Shaping a minibinder against a Dyadobacter phosphohistidine phosphatase

The target, a phosphohistidine phosphatase from Dyadobacter, had this sequence: MKKTLILVRHATAEDQTFRTRDFDRNLNNKGLAEAELMGKWLADSNVRPDIFISSPASRAFKTAEIFAKQLGVNVASINSRADIYDGGPRAYLTSVNAVSEDFSTLILFGHNPDITYFAEYLSGSNIGSMKKSGIAFIEFKEQKWEEISAKTGDLILYKTPKQVGGIE

The starting design, a minibinder of 77 residues, had this one: MSESNRELLRRLRDPRGFSEYLSEVDARIRRRLAGSGLSEHGRRLAARELWLKIFDELYPVMKQRRRDDDDDDDDDQ

Predicted complex (target, then binder):
Amino acid sequence: MKKTLILVRHATAEDQTFRTRDFDRNLNNKGLAEAELMGKWLADSNVRPDIFISSPASRAFKTAEIFAKQLGVNVASINSRADIYDGGPRAYLTSVNAVSEDFSTLILFGHNPDITYFAEYLSGSNIGSMKKSGIAFIEFKEQKWEEISAKTGDLILYKTPKQVGGIE
Amino acid sequence: MSESNRELLRRLRDPRGFSEYLSEVDARIRRRLAGSGLSEHGRRLAARELWLKIFDELYPVMKQRRRDDDDDDDDDQ
């Protein structure tokens, strides 16, 4: 009854301009490359997410779409949760706690600093600030999704685009 | 701003401040629930509910530090 949570910070986005709401900022060329690199890296692993959750912000959702395509997952199946955009670590916790017991591996796409705080909250590990397109893997033994809370998980791995392919 | 909120903001400046805060609060919650008579499942749900309330209290303080700067700070290696 092992659960795996994969936390992904969105890839690099264009700068905010007066013409564009923060919510609508898109990935820039570096971000597209980061997301493709890290999505391919994940697809080459043995870990297969069976549920996708993302912030609806353009940069996070586009990162999720790129990962889903690399993993052979229908982008229509990505679950958008509005409160991940600006609801703090609470939004991440409630999203995780609501996952059906039919699923064992969740991938969740979100934003700093909340996604970093959430990773530290779950694992008790100090990972510093998560990098754009960074991926944290947290495992939970003998727990239901609704039981996941403070320091109930183990941080197994943290990977960045620089570590995988030298993208800075 | 309350005295506890000022203390949290100060702790959040330290790279390990949030982790240490978590450990202190976690230990307190676990001690409280150890004497409760709840099952392991019941204690886990109760702890989660306490943390949800704690996040409600923390979020205004955390939001103050969360300004757009954090997204703009992403180019550091």
């Amino acid at each position: 009854m092992k659960k795996t949570l994969i936390l992904v910070r969105h890839a690099t986005a264009e700068d905010q301009t007066f013409r564009t709401r923060d919510f609508d900022r898109n990935l820039n060329n570096k971000g597209l490359a980061e997301a493709e690199l890290m999505g391919k890296w994940l697809a080459d692993s043995n870990v297969r997410p069976d549920i996708f959750i993302s912030s609806p912000a353009s940069r996070a959702f586009k990162t999720a779409e790129i990962f889903a395509k690399q993993l052979g997952v229908n982008v229509a199946s990505i679950n958008s949760r509005a409160d991940i955009y600006d609801g703090g670590p609470r939004a991440y916790l409630t999203s995780v706690n609501a996952v059906s017991e039919d699923f064992s591996t969740l991938i969740l796409f979100g934003h700093n600093p909340d996604i970093t705080y959430f990773a530290e909250y779950l694992s008790g590990s100090n990972i510093g600030s998560m990098k754009k397109s960074g991926i944290a893997f947290i495992e939970f033994k003998e727990q239901k999704w609704e039981e996941i809370s403070a320091k109930t998980g183990d941080l197994i791995l943290y990977k960045t685009p620089k570590q995988v392919g030298g993208i800075e | 701003m309350s005295e506890s909120n000022r203390e949290l903001l100060r702790r959040l400046r330290d790279p390990r401040g949030f982790s240490e805060y978590l450990s202190e609060v976690d230990a307190r919650i676990r001690r409280r629930l150890a004497g409760s008579g709840l099952s392991e499942h019941g204690r886990r749900l109760a702890a989660r509910e306490l943390w949800l309330k704690i996040f409600d209290e923390l979020y205004p303080v955390m939001k103050q530090r969360r300004r757009d700067d954090d997204d703009d700070d992403d180019d550091d290696q």

No binding was measured here; every structure and outcome came from computational prediction.

Let us begin with the site. The target offered a largely nonpolar patch formed by Pro89, Leu93, Tyr117 and Tyr121, bordered by charged residues including Asp86, Arg90, Asp114, Glu147 and Lys151. The binder laid its long third helix across this surface, while its first and second helices approached the target's tyrosines. It ended in an aspartate-rich tail. Each mutant was built on the best design so far, the current lead, and compared with it.

Mutant 1. If R48A and Q77D were made together, binding to the target was predicted to be far poorer. The binder's Arg48, in the third helix, had rested against the target's Asn97 and hydrogen bonded to the backbone of Glu146, whereas alanine only grazed that region. At the tip of the tail, Gln77 had brushed the target's Lys162, and aspartate found no lasting partner. New contacts elsewhere, including a hydrogen bond from binder Ser23 to target Lys151, did not compensate. Losing the arginine seemed the likelier cause, although the swaps were not separated.

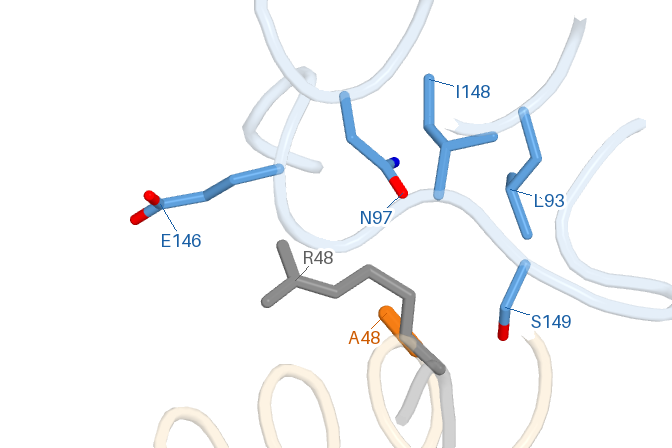
R48A near target Leu93, Asn97 and Glu146, with the old side chain in gray, the new one in orange and target residues in blue. Here and below, any dashes link polar atoms that lie close in one sampled model; the text goes by what most predictions agree on, which may be fewer bonds.

Mutant 2. R66E, compared with the current lead, was predicted to reduce affinity for the target. Late in the third helix, the binder's Arg66 had formed salt bridges with the target's Asp86 and Asp114, hydrogen bonded to the backbone of Tyr85 and leaned on Pro113. Glutamate held on to none of these, and binder Leu12 also lost touch with target Tyr117. Presumably this acidic corner welcomed a positive charge and repelled a negative one. The starting design stayed in the lead.

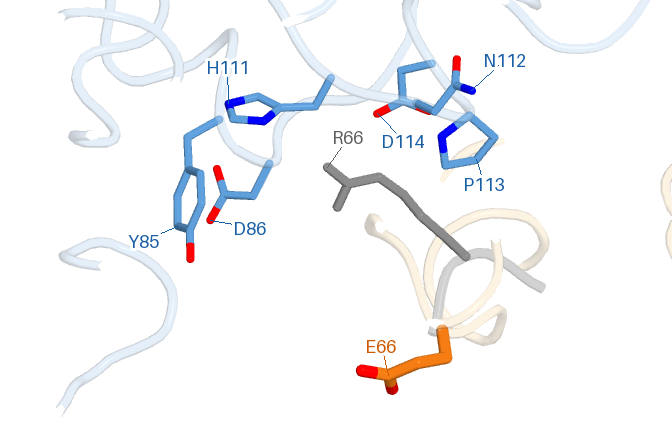
R66E beside target Tyr85, Asp86, Pro113 and Asp114.

Mutant 3. Against the target, S19V made for a better binder in the prediction. Ser19, in the binder's second helix, had scarcely reached the target's Gly124. Valine settled against the target's Glu120 and Asn126, and the neighboring binder residue, Phe18, gained contact with Glu120 too. Even polar residues have carbon atoms to pack against, and the branched, nonpolar valine probably filled space that serine had left open. S19V was carried forward, and this mutant became the current lead.

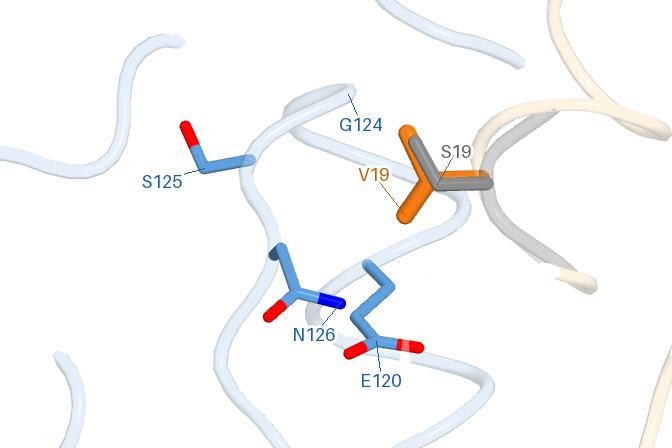
S19V with target Glu120, Gly124, Ser125 and Asn126.

Mutant 4. If the binder took on L12V, its engagement with the target was expected to be impaired. Leu12, in the first helix, had packed against the target's Tyr117 in the starting design; with valine, the contact there was a hydrogen bond from the binder's backbone. Binder Phe18 also came away from target Tyr121, and binder Leu22 from target Lys151. The shorter side chain may have given less support to this group of nonpolar residues. Leucine was kept.

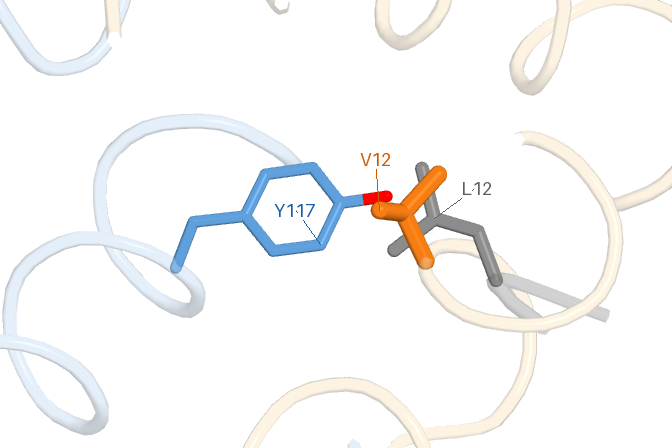
L12V next to target Tyr117.

Mutant 5. With F18Y and R44Q both made, binding was computed to be much poorer. In the second helix, the binder's Phe18 had nestled among the target's Tyr117, Glu120 and Tyr121. Tyrosine added a hydrogen bond to the backbone of Tyr117 but lost Tyr121. In the third helix, glutamine still lay against the target's Glu147, but gave up Arg44's salt bridge to it and its hydrogen bond to the backbone of Glu142. The whole binder shifted, and its Met62 left the target's Pro89. Either the added hydroxyl or the missing charge could have been responsible, and neither swap was retained.

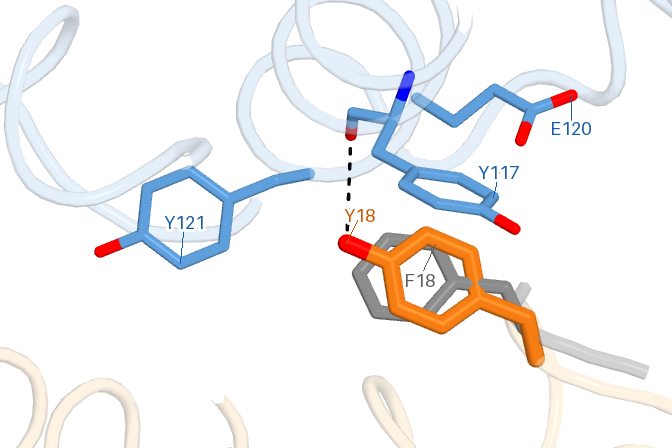
F18Y among target Tyr117, Glu120 and Tyr121.

Mutant 6. L45Y with R67Y, compared with the current lead, was predicted to reduce affinity sharply. Both positions lay in the third helix, where the binder's Leu45 had sat against the target's Glu146 and Glu147, and Arg67 had lacked a consistent partner. The mutant could not be placed on the target with confidence, so we had no new contacts to interpret. A bulky ring might have crowded the space that suited Leu45, but the swap at 67 could not be excluded.

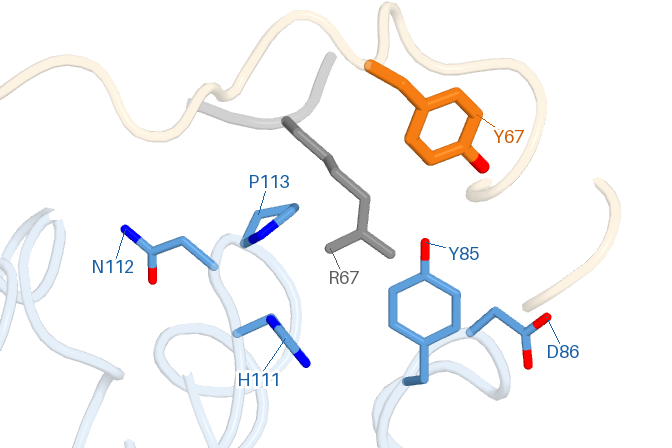
R67Y in the vicinity of target Tyr85, Asp86 and Pro113.

Mutant 7. Against the target, P15S made for a worse predicted binder. Pro15, in the loop before the binder's second helix, had only skimmed the target's Asn126. Serine hydrogen bonded to the target's Glu120 and Asn126 and to the backbone of Gly128, while binder Leu22 lost target Lys151. The added bonds did not explain the decline. Perhaps proline's rigid ring held the loop in a useful shape, and exposed hydrogen bonds, which compete with water, offered little in return.

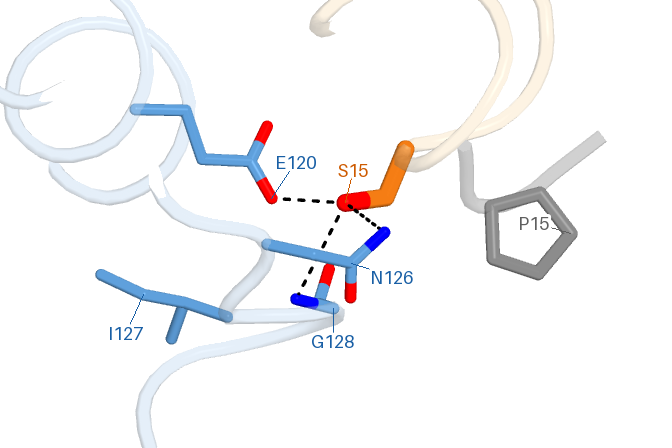
P15S near target Glu120, Asn126 and Gly128.

Mutant 8. If the binder took on W51T and F55M, its engagement with the target was expected to be severely impaired. These aromatic residues occupied the middle of the third helix. Trp51 had lain against the target's Tyr121 and Ala150, and Phe55 against Pro89, Arg90, Leu93 and Tyr121. With both replaced, no reliable binding arrangement emerged. Removing both rings plausibly left too little to cover the nonpolar patch, though this mutant alone could not tell us which mattered more.

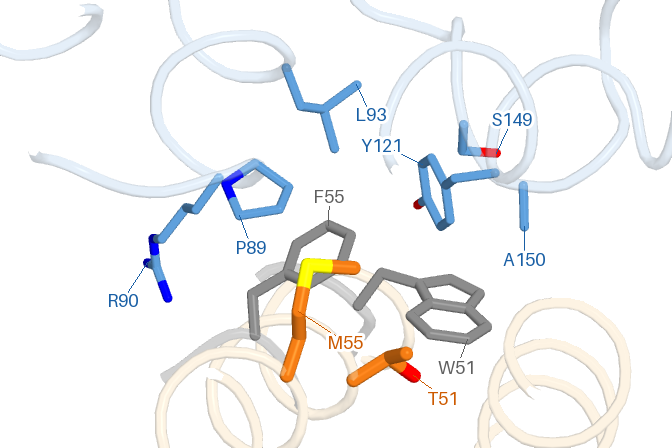
W51T and F55M facing target Pro89, Arg90, Leu93, Tyr121 and Ala150.

Mutant 9. If F55M was made alone, predicted binding was comparable to that of the current lead. Methionine kept the phenylalanine's target partners and reached Tyr117 as well. The binder moved, bringing its Trp51 against target Lys151 while its Phe18 and Leu22 left target Tyr121. A flexible, nonpolar side chain could apparently stand in for the ring. That pointed to W51T, alone or in combination, as the trouble in the previous mutant. With no clear gain, Phe55 stayed.

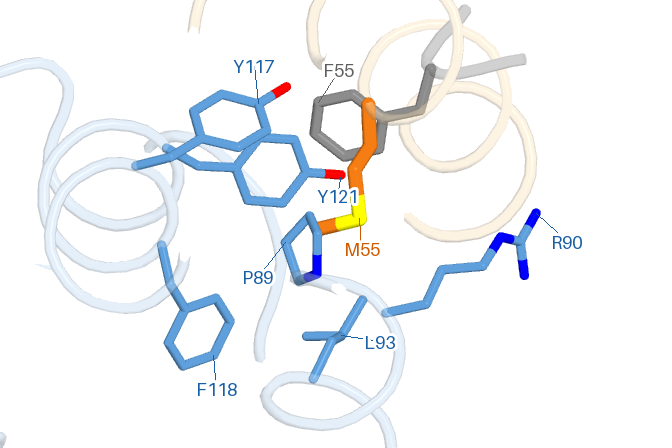
F55M with target Pro89, Arg90, Leu93, Tyr117 and Tyr121, the old binder being overlaid on the new pose.

Mutant 10. P15T, compared with the current lead, was predicted to reduce affinity. Threonine hydrogen bonded to the target's Asn126, which the binder's loop proline had merely brushed. Serine and threonine had now each added hydrogen bonding here and each fared worse. This strengthened the inference that proline served the binder through its backbone shape, and it was kept.

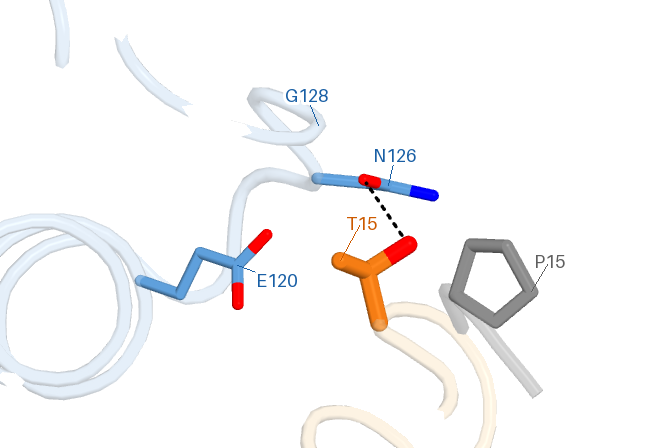
P15T near target Glu120, Asn126 and Gly128.

Mutant 11. Against the target, R16A with D74N made for an essentially unchanged binder in the model. At the start of the second helix, arginine and alanine alike only grazed the target's Asn126. In the current lead's tail, Asp74 had just reached the target's Glu168, and asparagine made no persistent contact. Neither charge appeared to be contributing much, and the lead stood.

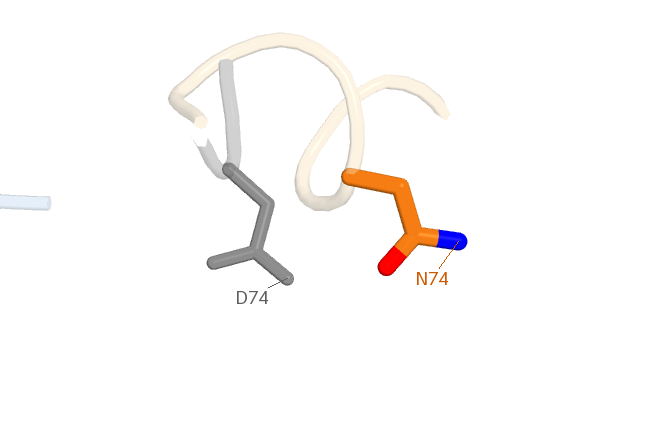
D74N, with the old binder overlaid on the new pose and no target residue near enough to draw.

Mutant 12. If the binder took on D75Y, its engagement with the target was expected to be preserved. This tail aspartate had paired with the target's Lys132 in the starting design, but had no stable partner in the current lead, and tyrosine found none either. A large ring probably offered nothing without a surface to rest on. The swap was not adopted.

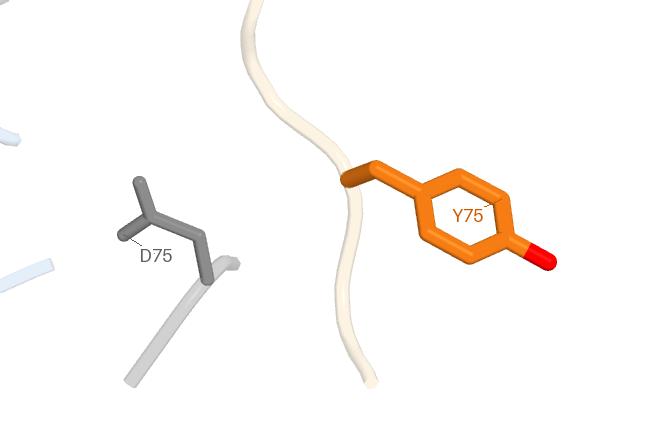
D75Y, shown with the old binder superimposed on the new pose and no target residue within drawing range.

Mutant 13. If F18L and D76Q were made, binding was predicted to be far poorer. Leucine in the binder's second helix kept contact with the target's Tyr117 but lost Phe18's hold on Glu120 and Tyr121, and binder Leu22 slipped off target Lys151. In the tail, glutamine gave up only Asp76's faint touch on the target's Lys162. Position 18 was thus the stronger suspect. Both its replacements had lost Tyr121, suggesting that a plain aromatic ring fitted best, though each had come with a second swap.

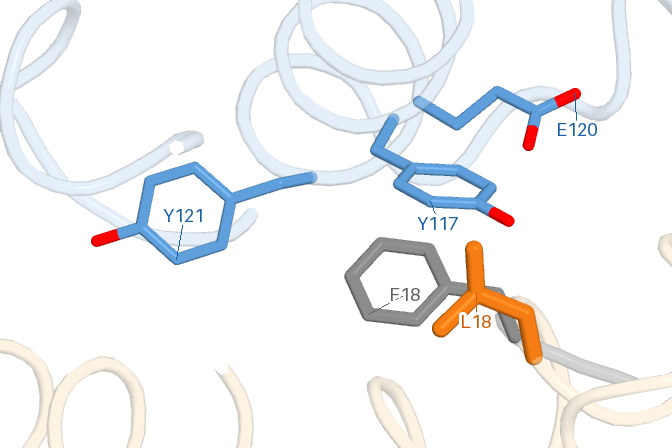
F18L among target Tyr117, Glu120 and Tyr121.

Mutant 14. R48Y, compared with the current lead, was predicted to reduce affinity greatly. The binder's Arg48 had reached from the third helix to the target's Asn97 and the backbone of Glu146; with tyrosine, the model gave no trustworthy placement of the binder. This time the swap stood alone. Read alongside the alanine mutant, it suggested that the site needed a long, flexible hydrogen bond donor, a role that neither a methyl group nor a rigid ring could fill.

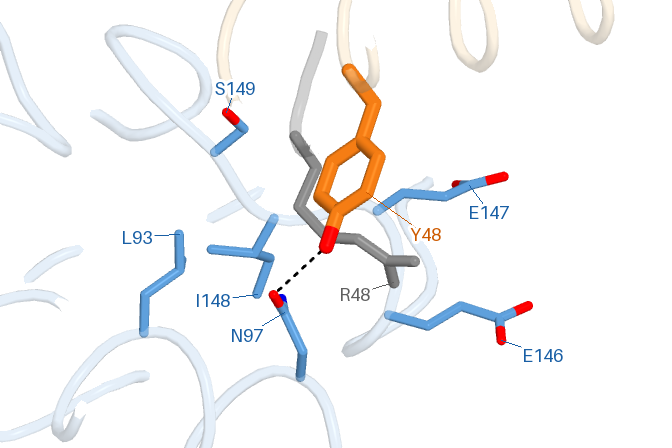
R48Y beside target Leu93, Asn97, Glu146 and Glu147.

Mutant 15. Against the target, D74E made for a binder predicted to be about the same. Glutamate kept the negative charge and lengthened this tail side chain, but made no regular contact where aspartate had brushed the target's Glu168. As with asparagine earlier, the position seemed indifferent, and the current lead remained.

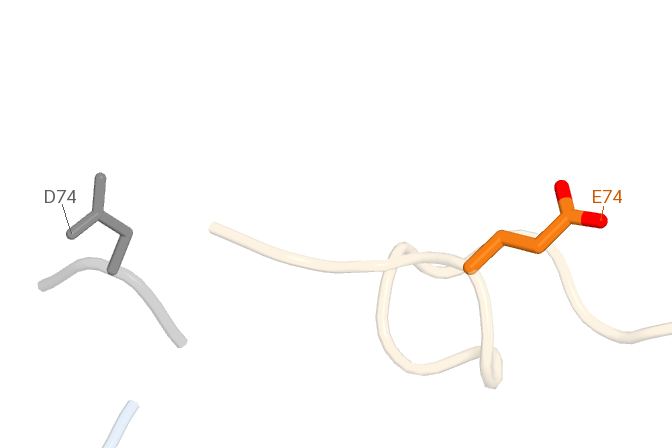
D74E, with the old binder laid over the new pose and no target residue close enough to show.

Mutant 16. If the binder took on D70L, its engagement with the target was expected to be preserved. Asp70, early in the tail, had only glanced off the target's Lys132, and leucine settled nowhere on the target. Even this switch from charged to nonpolar mattered little, probably because the tail was mobile. Aspartate stayed.

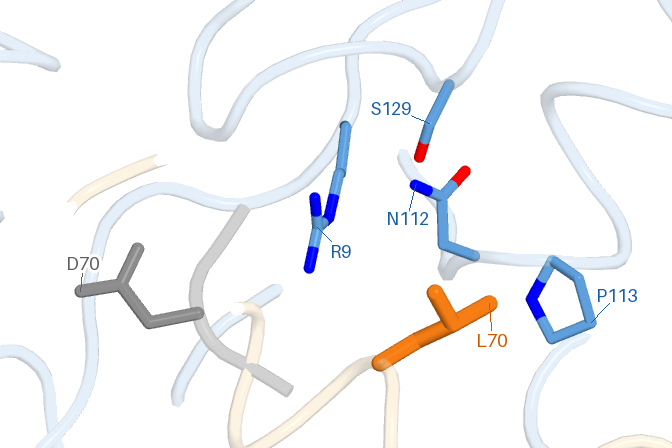
D70L near target Arg9, Asn112, Pro113 and Ser129, with the old binder overlaid on the new pose.

Mutant 17. If H41R and D72N were made, binding was predicted to be better. Early in the third helix, the binder's His41 had packed against the target's Glu147 and hydrogen bonded to it. Arginine kept the packing and formed a salt bridge, despite coming near the target's positively charged Lys144. Binder Arg44 stopped packing on Glu147 but kept its own salt bridge, and binder Asp26 gained one with target Lys151. In the tail, residue 72 barely met the target's Lys132 before or after. The new charge pairing was a plausible explanation, though H41R was not tested alone. Both swaps were carried forward.

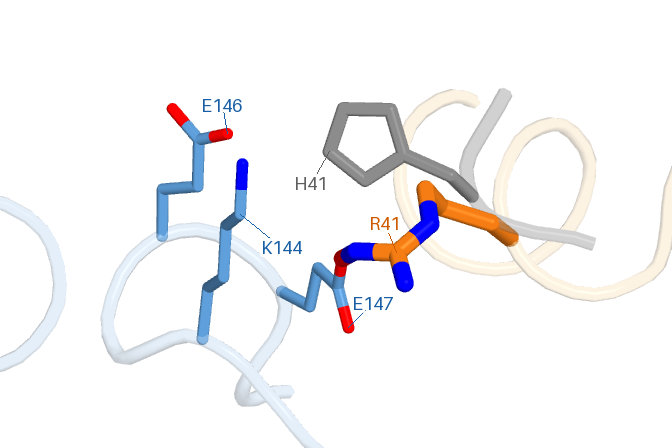
H41R with target Lys144, Glu146 and Glu147.

That mutant was the best design overall. It carried S19V, H41R and D72N, had a confidently modelled interface, and was predicted to bind better than the start.

Its sequence was: MSESNRELLRRLRDPRGFVEYLSEVDARIRRRLAGSGLSERGRRLAARELWLKIFDELYPVMKQRRRDDDDNDDDDQ

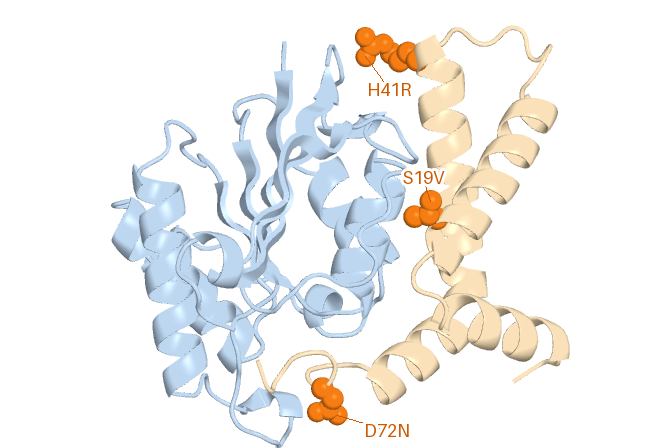
The whole final complex, with the target in pale blue, the binder in pale orange and the side chains that differ from the start as orange spheres.

So what did this target want from a binder? At the center, the predictions favored large nonpolar side chains over the target's Pro89, Leu93, Tyr117 and Tyr121. The binder supplied Phe18, Trp51 and Phe55, the last replaceable by methionine, alongside the untested Leu22, Leu52 and Met62. At the edge, they favored a compact nonpolar valine at 19, against target Glu120 and Asn126, and keeping the binder's Leu12 and Pro15.

Around that center, they favored arginines: binder Arg66 facing target Asp86 and Asp114, Arg48 reaching the backbone of Glu146, and, on evidence from paired swaps, Arg41 and Arg44 facing Glu147. Binder Asp26 and Asp56 complemented target Lys151 and Arg90, although neither was varied.

The predictions argued against a negative charge at binder position 66, tyrosine at 48 and trading Pro15 for hydrogen bonds, and less directly against shrinking Phe18, Trp51 or Arg48 or enlarging Leu45. The acidic tail reached the target's Arg9 and Lys132 in the final model, but those contacts came and went between designs, and swaps confined to the tail made little predicted difference.